# Antibody substitutions against a Spo0E family protein

The target is an aspartyl-phosphate phosphatase Spo0E family protein from Paenibacillus.

Target sequence: MENLNAPKDIHNLNAPEDIHNQIQALLVDLEELRSQMEKLGSELGMLSEEVLEVSQRLDVKINEYILLTKQLKDIKNRLPK

Starting antibody Fv, numbered sequentially along each chain: VH: QVQLVQSGAEVKKPGSSVKVSCKASGGDFDDSAISWVRQAPGQGLEWMGWILPFFRKTNYAQKFQGRVIITADESSNTAYMELNSLKSEDTAVYYCAKGELEVQKSAYQPSLSPLEIWGQGTMVTVSS VL: DIVLTQTPLSLPVSLGDQASISCRSSQSLLSFDGNNQLHWYLQKPGQSPKLLIYKASNRASGVPDRFSGSGSGTDFTLKISRVEAEDLGVYFCSQAYGLGPITFGAGTKLELK

Predicted starting complex, target first:
């Protein structure tokens, strides 16, 4: 009997090395976007539409970072120490 | 409380390498950011790099890129700093120091806390 | 890299004096959460550095209230209201902005006249 859960694309979700690689990519993205927001803030003001747009992209990326680090810690806690 | 205990003093010849250990005790390693900071006699503090052991991510000062290797062993809560191609100007006390990787959404990125805990230092003397 | 410029490099004092040390950053250390990523360390003779003030104005655990930090953005000050003998040593400012390289100021030696 097929599992009653709907199929979803979960390949690489059980591969700790792939999660580490995604976190590394996110850390790079976060630094680049944060640098961009700092530049726009100094040039246009922290309340500008340009800063708001970058801050929304950063918010998405930081939420992904938080989720991936939680997943990795959960995997580590399941493995023998 | 967390302590950082470093390996003992070393005397090295120019051209050789040194590997200093830094064992964290009394806490966990999972959220740690371990920095290596050196101080030549009579001089100020010079940051060499850090490692996030949980992520195996490193960041090296440009001056040391290509000569320094920072690693960590989570099973033993130990970080290591290896400095290659030693010169006399590498004579210094080498410190490890611990901060944490902080996640605050309002800062829009993970960030490093200050270096709250410092090892006792390891004197490395490079002489011919 | 972010350059930190400390002044003065040597600060001779008498016990009981007020002392003031400046640290200026080549770029703003103010993060979007309102925290300045500027820290102060004290290194007493023969000892490892110890955290004194973090995020510009917060005293680390066990630090007496005669120590205060202030400033924001690029200009920061550490003040000691009444210098005591145990305060002598070298004071370093340091920045840890984002996940970039950490840097230190050159240090200010607080010493008796």
């Amino acid at each position: 009997m097929e599992n009653l859960n709907a199929p979803k694309d979960i390949h690489n979700l059980n591969a700790p090395e792939d999660i580490h690689n995604q976190i590394q990519a996110l850390l790079v993205d976060l630094e680049e976007l944060r640098s961009q927001m700092e530049k726009l803030g100094s040039e246009l003001g922290m309340l500008s539409e340009e800063v708001l747009e970058v801050s929304q992209r950063l918010d998405v990326k930081i939420n992904e970072y938080i989720l991936l680090t939680k997943q990795l810690k959960d995997i580590k806690n399941r493995l023998p120490k | 409380q967390v302590q950082l205990v470093q390996s003992g003093a070393e005397v090295k010849k120019p051209g050789s390498s040194v590997k200093v250990s830094c064992k964290a005790s009394g806490g966990d390693f999972d959220d740690s950011a371990i920095s290596w900071v050196r101080q030549a006699p009579g001089q100020g503090l010079e940051w060499m790099g850090w490692i996030l052991p949980f992520f195996r991510k490193t960041n090296y000062a440009q001056k040391f890129q290509g000569r320094v290797i920072i690693t960590a062993d989570e099973s033993s809560n130990t970080a290591y700093m290896e400095l290659n191609s030693l010169k006399s100007e590498d004579t210094a006390v080498y410190y490890c120091a611990k901060g944490e990787l902080e996640v605050q959404k309002s800062a829009y990125q993970p960030s490093l806390s200050p270096l709250e805990i410092w090892g006792q230092g390891t004197m490395v003397t490079v002489s011919s | 890299d972010i350059v930190l410029t400390q002044t003065p490099l040597s600060l001779p004092v008498s016990l009981g004096d007020q002392a003031s040390i400046s640290c200026r950053s080549s770029q703003s250390l103010l993060s979007f959460d309102g925290n300045n990523q500027l820290h102060w360390y004290l290194q007493k003779p023969g000892q490892s550095p110890k955290l004194l003030i973090y995020k510009a104005s917060n005293r680390a655990s066990g630090v007496p209230d005669r120590f205060s930090g202030s400033g924001s953005g690029t200009d920061f000050t550490l003040k000691i209201s009444r210098v005591e003998a145990e305060d002598l040593g070298v004071y370093f400012c340091s920045q840890a902005y984002g996940l970039g390289p950490i840097t230190f100021g050159a240090g200010t030696k607080l010493e008796l006249k």

All structures and binding effects here are computed, not measured, and may be mistaken.

## Heavy-chain CDR-H2 and light-chain CDR-L1

What happens when heavy-chain F54T and light-chain F32M replace two aromatic rings at once?

Prediction: The pair is harmful. Neither the starting antibody nor this variant can be placed reliably on the target, so no contact explains the loss, and neither substitution can be blamed alone. The starting antibody remains the parent sequence, the best design so far.

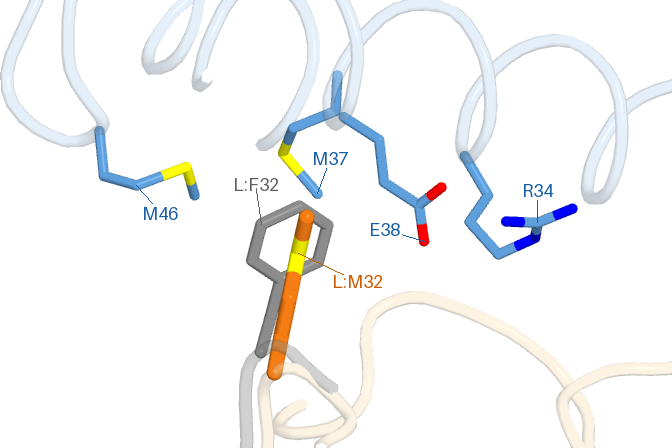
Light-chain F32M is shown with the old side chain in gray, the new one in orange, and target Arg34, Met37, Glu38 and Met46 in blue. In every panel, a dashed line is a polar contact in that particular model; the description keeps to bonds found in a majority of the models.

## Heavy-chain CDR-H3

How does heavy-chain K105T, which trades a long, positive side chain for a short, polar one, affect binding?

Prediction: The effect is negative. The binding geometry is uncertain before and after, leaving open whether length or charge matters.

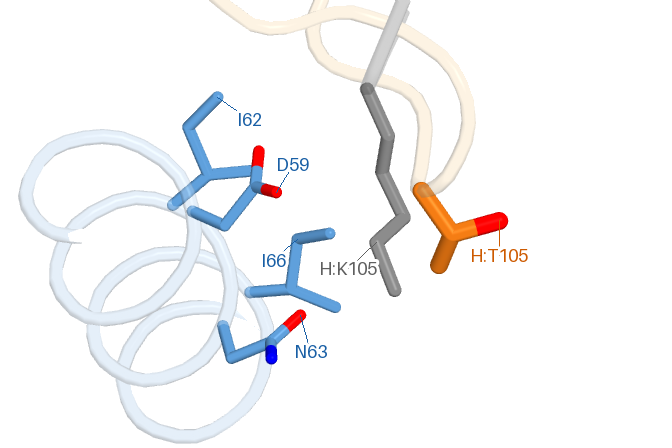
Heavy-chain K105T appears with target Asp59, Ile62, Asn63 and Ile66.

What about a hydrophobic residue at the same position, heavy-chain K105L?

Prediction: Binding is reduced, again without a dependable model of the complex. Both neutral replacements fall short, which suggests that lysine's charge or reach is useful. Heavy-chain Lys105 stays.

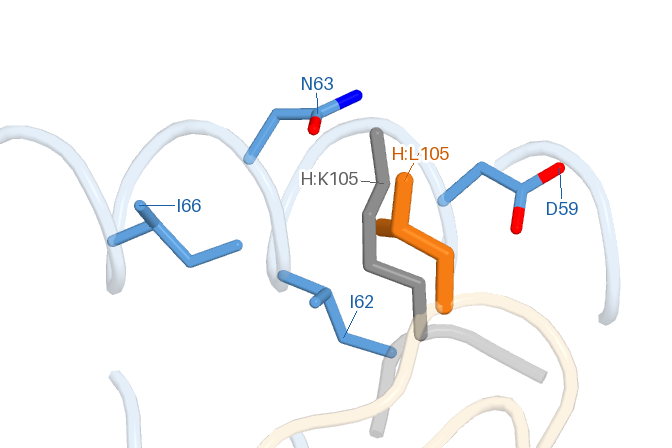
Heavy-chain K105L is drawn beside target Asp59, Ile62, Asn63 and Ile66.

What does a larger aromatic ring do in heavy-chain Y108W?

Prediction: Binding is essentially unchanged. The parent sequence has no settled position on the target, whereas the new tryptophan lies against target Met37 and Ser55 and hydrogen-bonds to Asp59. These plausible contacts bring no clear advantage, and the tyrosine is kept.

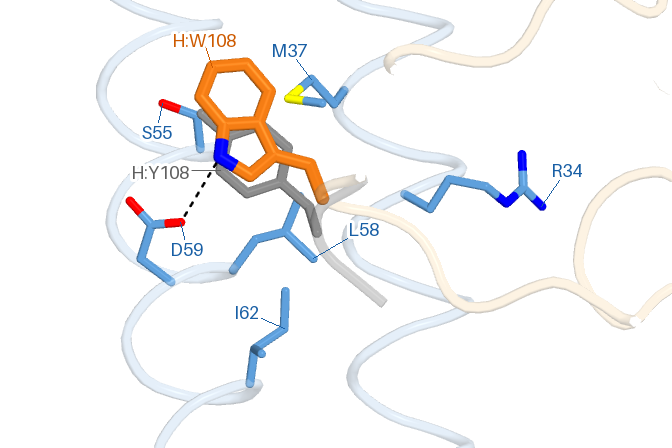
Heavy-chain Y108W is shown among target Arg34, Met37, Ser55, Leu58, Asp59 and Ile62.

## Light-chain CDR-L1 and heavy-chain CDR-H3

Does it matter if light-chain S31R adds a positive charge to CDR-L1?

Prediction: The substitution is harmless but offers no real gain. With either residue, the complex is too uncertain for contacts to be assigned. The parent sequence keeps its serine.

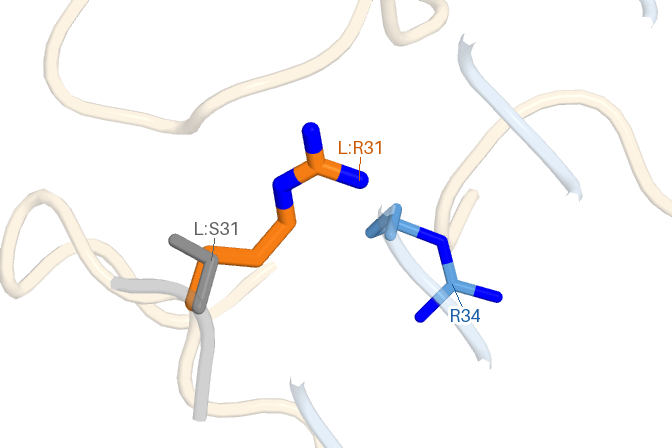
Light-chain S31R appears with target Arg34.

What follows when heavy-chain P110V exchanges a CDR-H3 proline for valine?

Prediction: Binding is greatly improved. The antibody, previously without a reliable placement, now has a defined one, with heavy-chain Val110 against target Leu30 and Arg34. A branched hydrocarbon suits both leucine and the nonpolar stem of arginine. Removing proline's backbone constraint may also let the loop fit the target helix. This variant becomes the parent sequence.

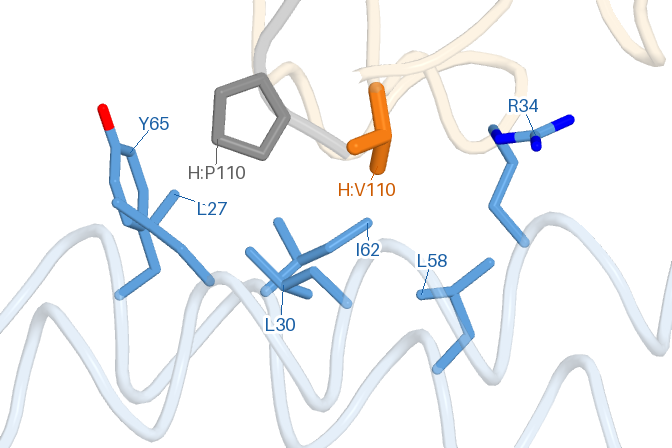
Heavy-chain P110V is shown with target Leu27, Leu30, Arg34, Leu58, Ile62 and Tyr65.

## Light-chain Phe32 and the target's methionines

How does the interface respond to a smaller hydrophobic side chain, light-chain F32V?

Prediction: The effect is strongly negative. Light-chain Phe32 rests against target Met37, Glu38 and Met46, and its backbone hydrogen-bonds to Glu38. Valine only grazes the two methionines and loses that bond. Heavy-chain contacts shift too, with Val110 leaving target Leu30 and meeting Tyr65. Valine is probably too short to cover a methionine patch that suits a broad aromatic ring.

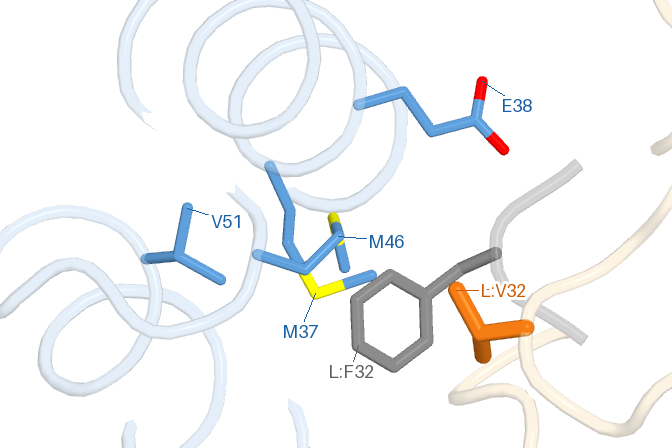
Light-chain F32V is drawn with target Met37, Glu38, Met46 and Val51.

And what of the longer, flexible side chain of light-chain F32M, this time on its own?

Prediction: This substitution is harmful. Methionine keeps the packing against target Met37 but gives up the contacts with Glu38 and Met46, while several heavy-chain contacts rearrange. A flexible chain seems a poor stand-in for the flat ring, and light-chain Phe32 is retained.

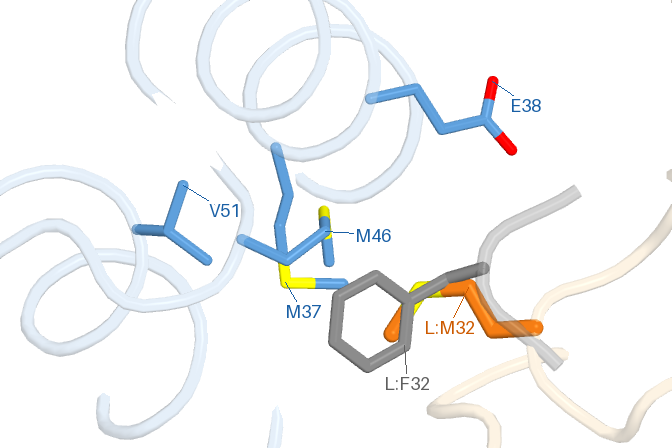
Light-chain F32M appears beside target Met37, Glu38, Met46 and Val51.

## Heavy-chain CDR-H2 and the light-chain loops

What comes of enlarging two side chains together, with heavy-chain F54Y and light-chain L99F?

Prediction: Binding is sharply reduced. In the parent sequence, heavy-chain Phe54 nestles against target Leu72, Lys73 and Lys76, with its backbone hydrogen-bonded to His20 and Lys76. Light-chain Leu99, in CDR-L3, meets target Glu31 through packing and a backbone hydrogen bond. The variant no longer has a trustworthy binding geometry. Extra bulk may crowd either site, but the two effects cannot be separated.

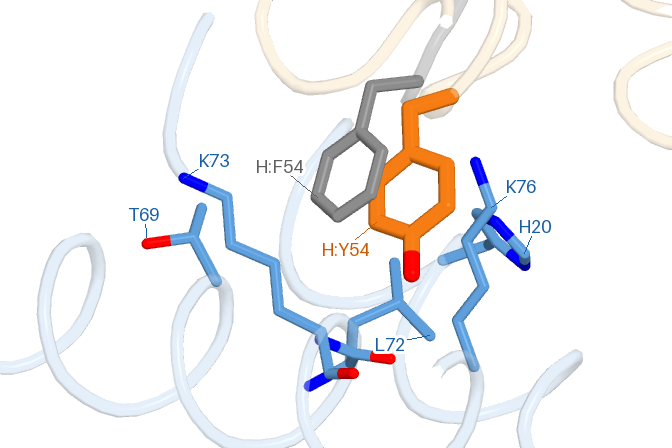
Heavy-chain F54Y is shown with target His20, Thr69, Leu72, Lys73 and Lys76.

What is the effect of a positive charge in CDR-L3, introduced by light-chain Y97K?

Prediction: The substitution is helpful. The tyrosine hydrogen-bonds to target Glu38, and the lysine forms a salt bridge with that same residue. The lysine also comes close to the like charge of target Arg34, and heavy-chain Val110 loses its packing on that arginine. The new attraction appears to outweigh these costs. Light-chain Lys97 joins heavy-chain Val110 in the parent sequence.

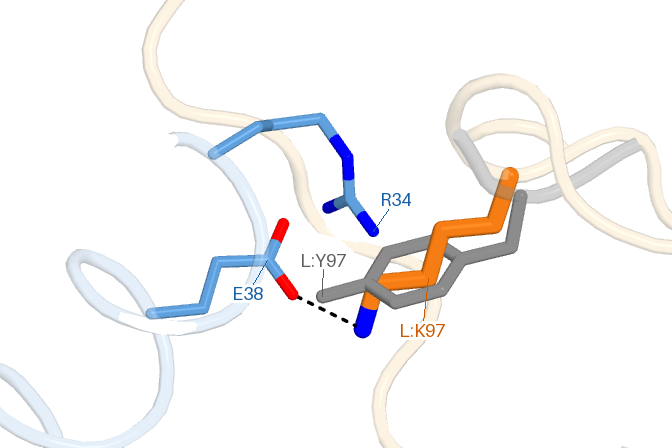
Light-chain Y97K is drawn with target Arg34 and Glu38.

Suppose light-chain F32L and K97L put leucine in both CDR-L1 and CDR-L3: what then?

Prediction: The combined effect is negative. Light-chain Phe32 now covers target Met37 and Met46, whereas leucine contacts Arg34, Met37 and Glu38 and misses Met46. At light-chain position 97, the salt bridge gives way to glancing contacts with target Glu31, Arg34 and Glu38. Losing the ring, the charge pair or both could account for the result. Neither substitution is kept.

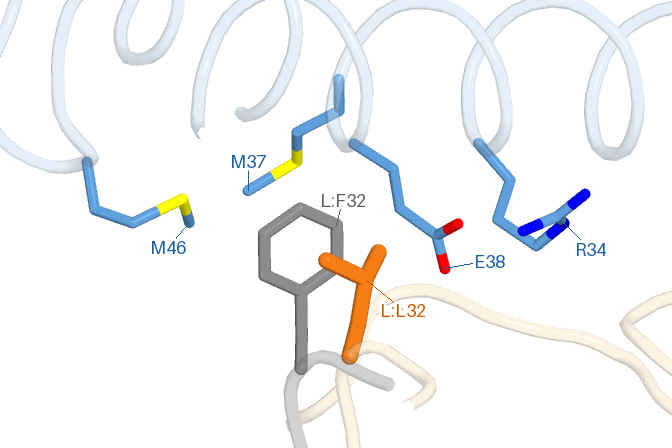
Light-chain F32L appears with target Arg34, Met37, Glu38 and Met46.

## Around target Leu27 and Tyr65

How do heavy-chain F55H in CDR-H2 and heavy-chain V103I in CDR-H3 fare together?

Prediction: Binding is improved. Like the phenylalanine it replaces, heavy-chain His55 sits against target Ile23, Leu27 and Tyr65 and bonds through its backbone to Gln24. It gives up target Thr69 but adds a hydrogen bond to Tyr65. Heavy-chain Ile103 preserves valine's contacts with target Ile62 and Tyr65 and, being one carbon larger, also reaches Leu30.

Elsewhere, heavy-chain Phe54 picks up target Thr69, heavy-chain Lys105 gains a salt bridge to target Asp59, and heavy-chain Val110 regains target Arg34, although heavy-chain Leu101 leaves target Tyr65. The polar ring and the fuller packing may both contribute, but neither is tested alone. Both substitutions enter the parent sequence.

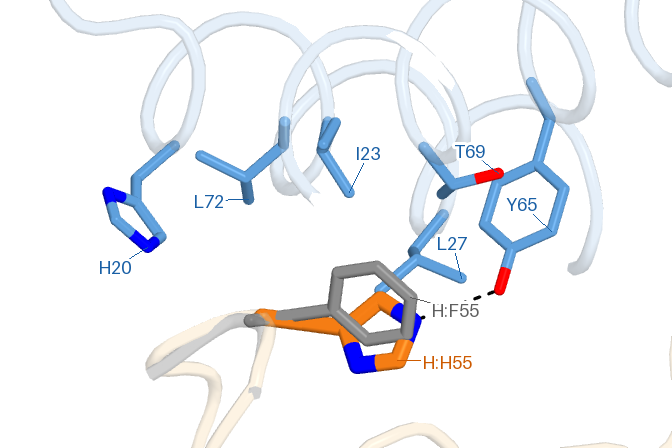
Heavy-chain F55H is shown among target His20, Ile23, Leu27, Tyr65, Thr69 and Leu72.

What happens when light-chain L99N replaces leucine with a polar residue of similar size?

Prediction: The substitution is very harmful. Asparagine keeps the backbone hydrogen bond to target Glu31 and adds a bond to the backbone of target Leu27, but leucine's packing against Glu31 disappears. Farther away, heavy-chain Asp30 loses its salt bridge to target Lys73, heavy-chain Phe54 its bond to target Lys76, and heavy-chain Ile103 its contact with target Leu30. Some new packing forms without making up the difference. Leucine may help seat the whole antibody, and it stays.

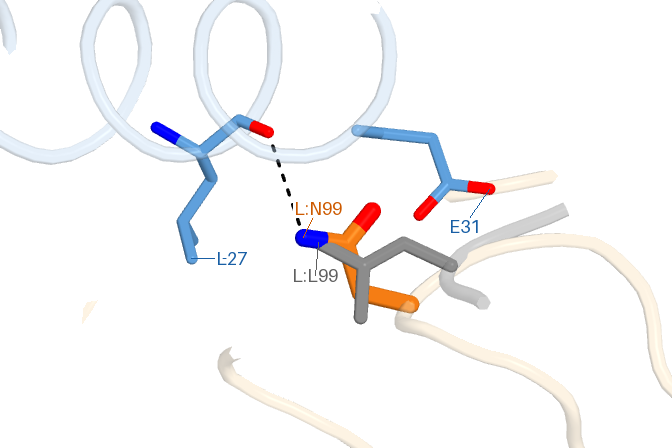
Light-chain L99N is drawn beside target Leu27 and Glu31.

## The margins of the interface

What does heavy-chain Q104R do by adding a positive charge to CDR-H3?

Prediction: The effect is about neutral. Glutamine and arginine each merely brush target Ile62, so the added charge apparently finds no partner. The parent sequence stays as it is.

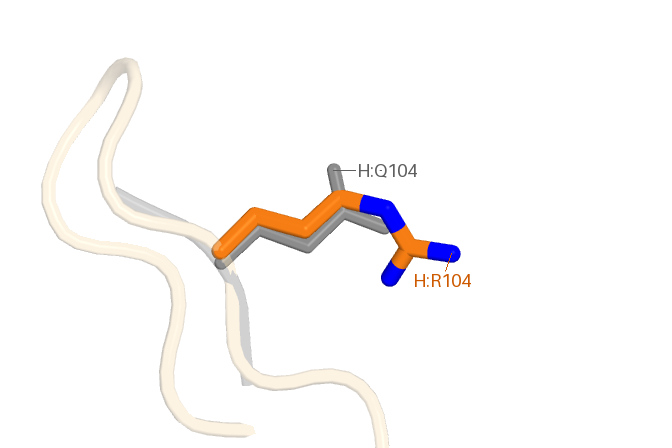
Heavy-chain Q104R is shown with no target residue near enough to draw.

How does binding respond to heavy-chain R56L in CDR-H2 combined with light-chain S31P in CDR-L1?

Prediction: Binding is reduced. The contacts do not explain why: at heavy-chain position 56, both residues lie against target His20 and bond through the backbone to Gln24, while light-chain position 31 has no lasting target contact in either form. The lost charge or a proline-stiffened loop could be responsible. Neither substitution is carried forward.

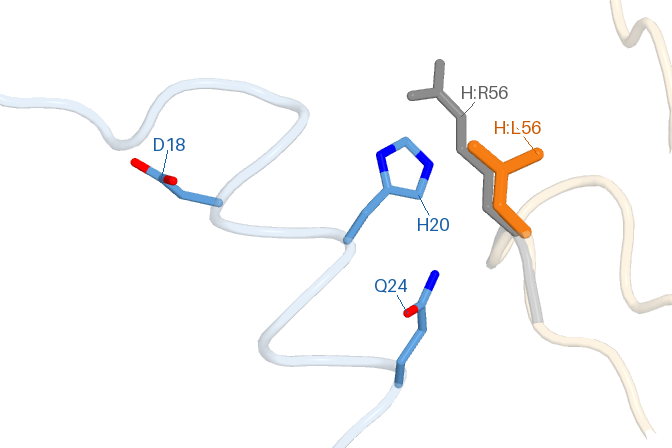
Heavy-chain R56L appears with target Asp18, His20 and Gln24.

## The whole interface

The best design overall carries heavy-chain F55H, V103I and P110V with light-chain Y97K. Its predicted binding is greatly improved over the start, and its interface is modelled with confidence.

Final sequence: VH: QVQLVQSGAEVKKPGSSVKVSCKASGGDFDDSAISWVRQAPGQGLEWMGWILPFHRKTNYAQKFQGRVIITADESSNTAYMELNSLKSEDTAVYYCAKGELEIQKSAYQVSLSPLEIWGQGTMVTVSS VL: DIVLTQTPLSLPVSLGDQASISCRSSQSLLSFDGNNQLHWYLQKPGQSPKLLIYKASNRASGVPDRFSGSGSGTDFTLKISRVEAEDLGVYFCSQAKGLGPITFGAGTKLELK

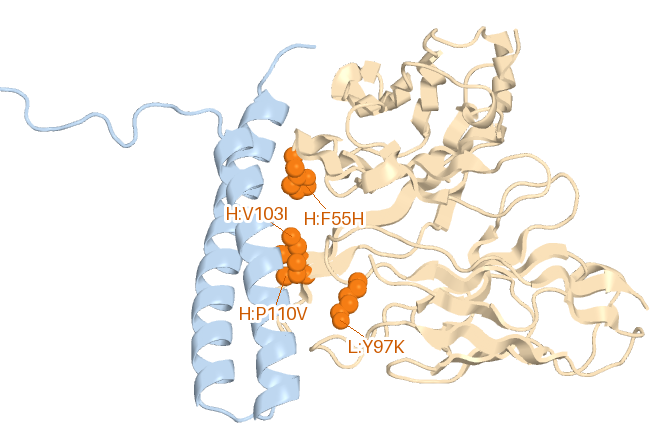
The final complex shows the target in pale blue and the antibody in pale orange, with side chains that differ from the start as orange spheres.

What does this target want from a binder? The predictions favor hydrophobic packing along its helices, supported by specific charge pairs. In heavy-chain CDR-H3, they strongly prefer valine to proline at position 110, against target Leu30 and Arg34. Heavy-chain position 105 favors lysine, which pairs with target Asp59, while heavy-chain position 108 tolerates either tyrosine or tryptophan in the starting antibody. Heavy-chain Ile103 and His55 are favored as a pair around target Tyr65, and heavy-chain Phe54 covers target Thr69, Leu72, Lys73 and Lys76. Those two lysines also form salt bridges with heavy-chain Asp30 and framework Glu74, respectively.

On the light chain, the predictions favor aromatic Phe32 over target Met37 and Met46, positive Lys97 opposite target Glu38, and aliphatic Leu99 against target Glu31.

They argue against removing the ring at light-chain position 32, neutralizing heavy-chain Lys105, or trading the packing of light-chain Leu99 for asparagine's hydrogen bond. They also disfavor heavy-chain F54Y with light-chain L99F, and heavy-chain R56L with light-chain S31P, though those warnings apply only to the pairs.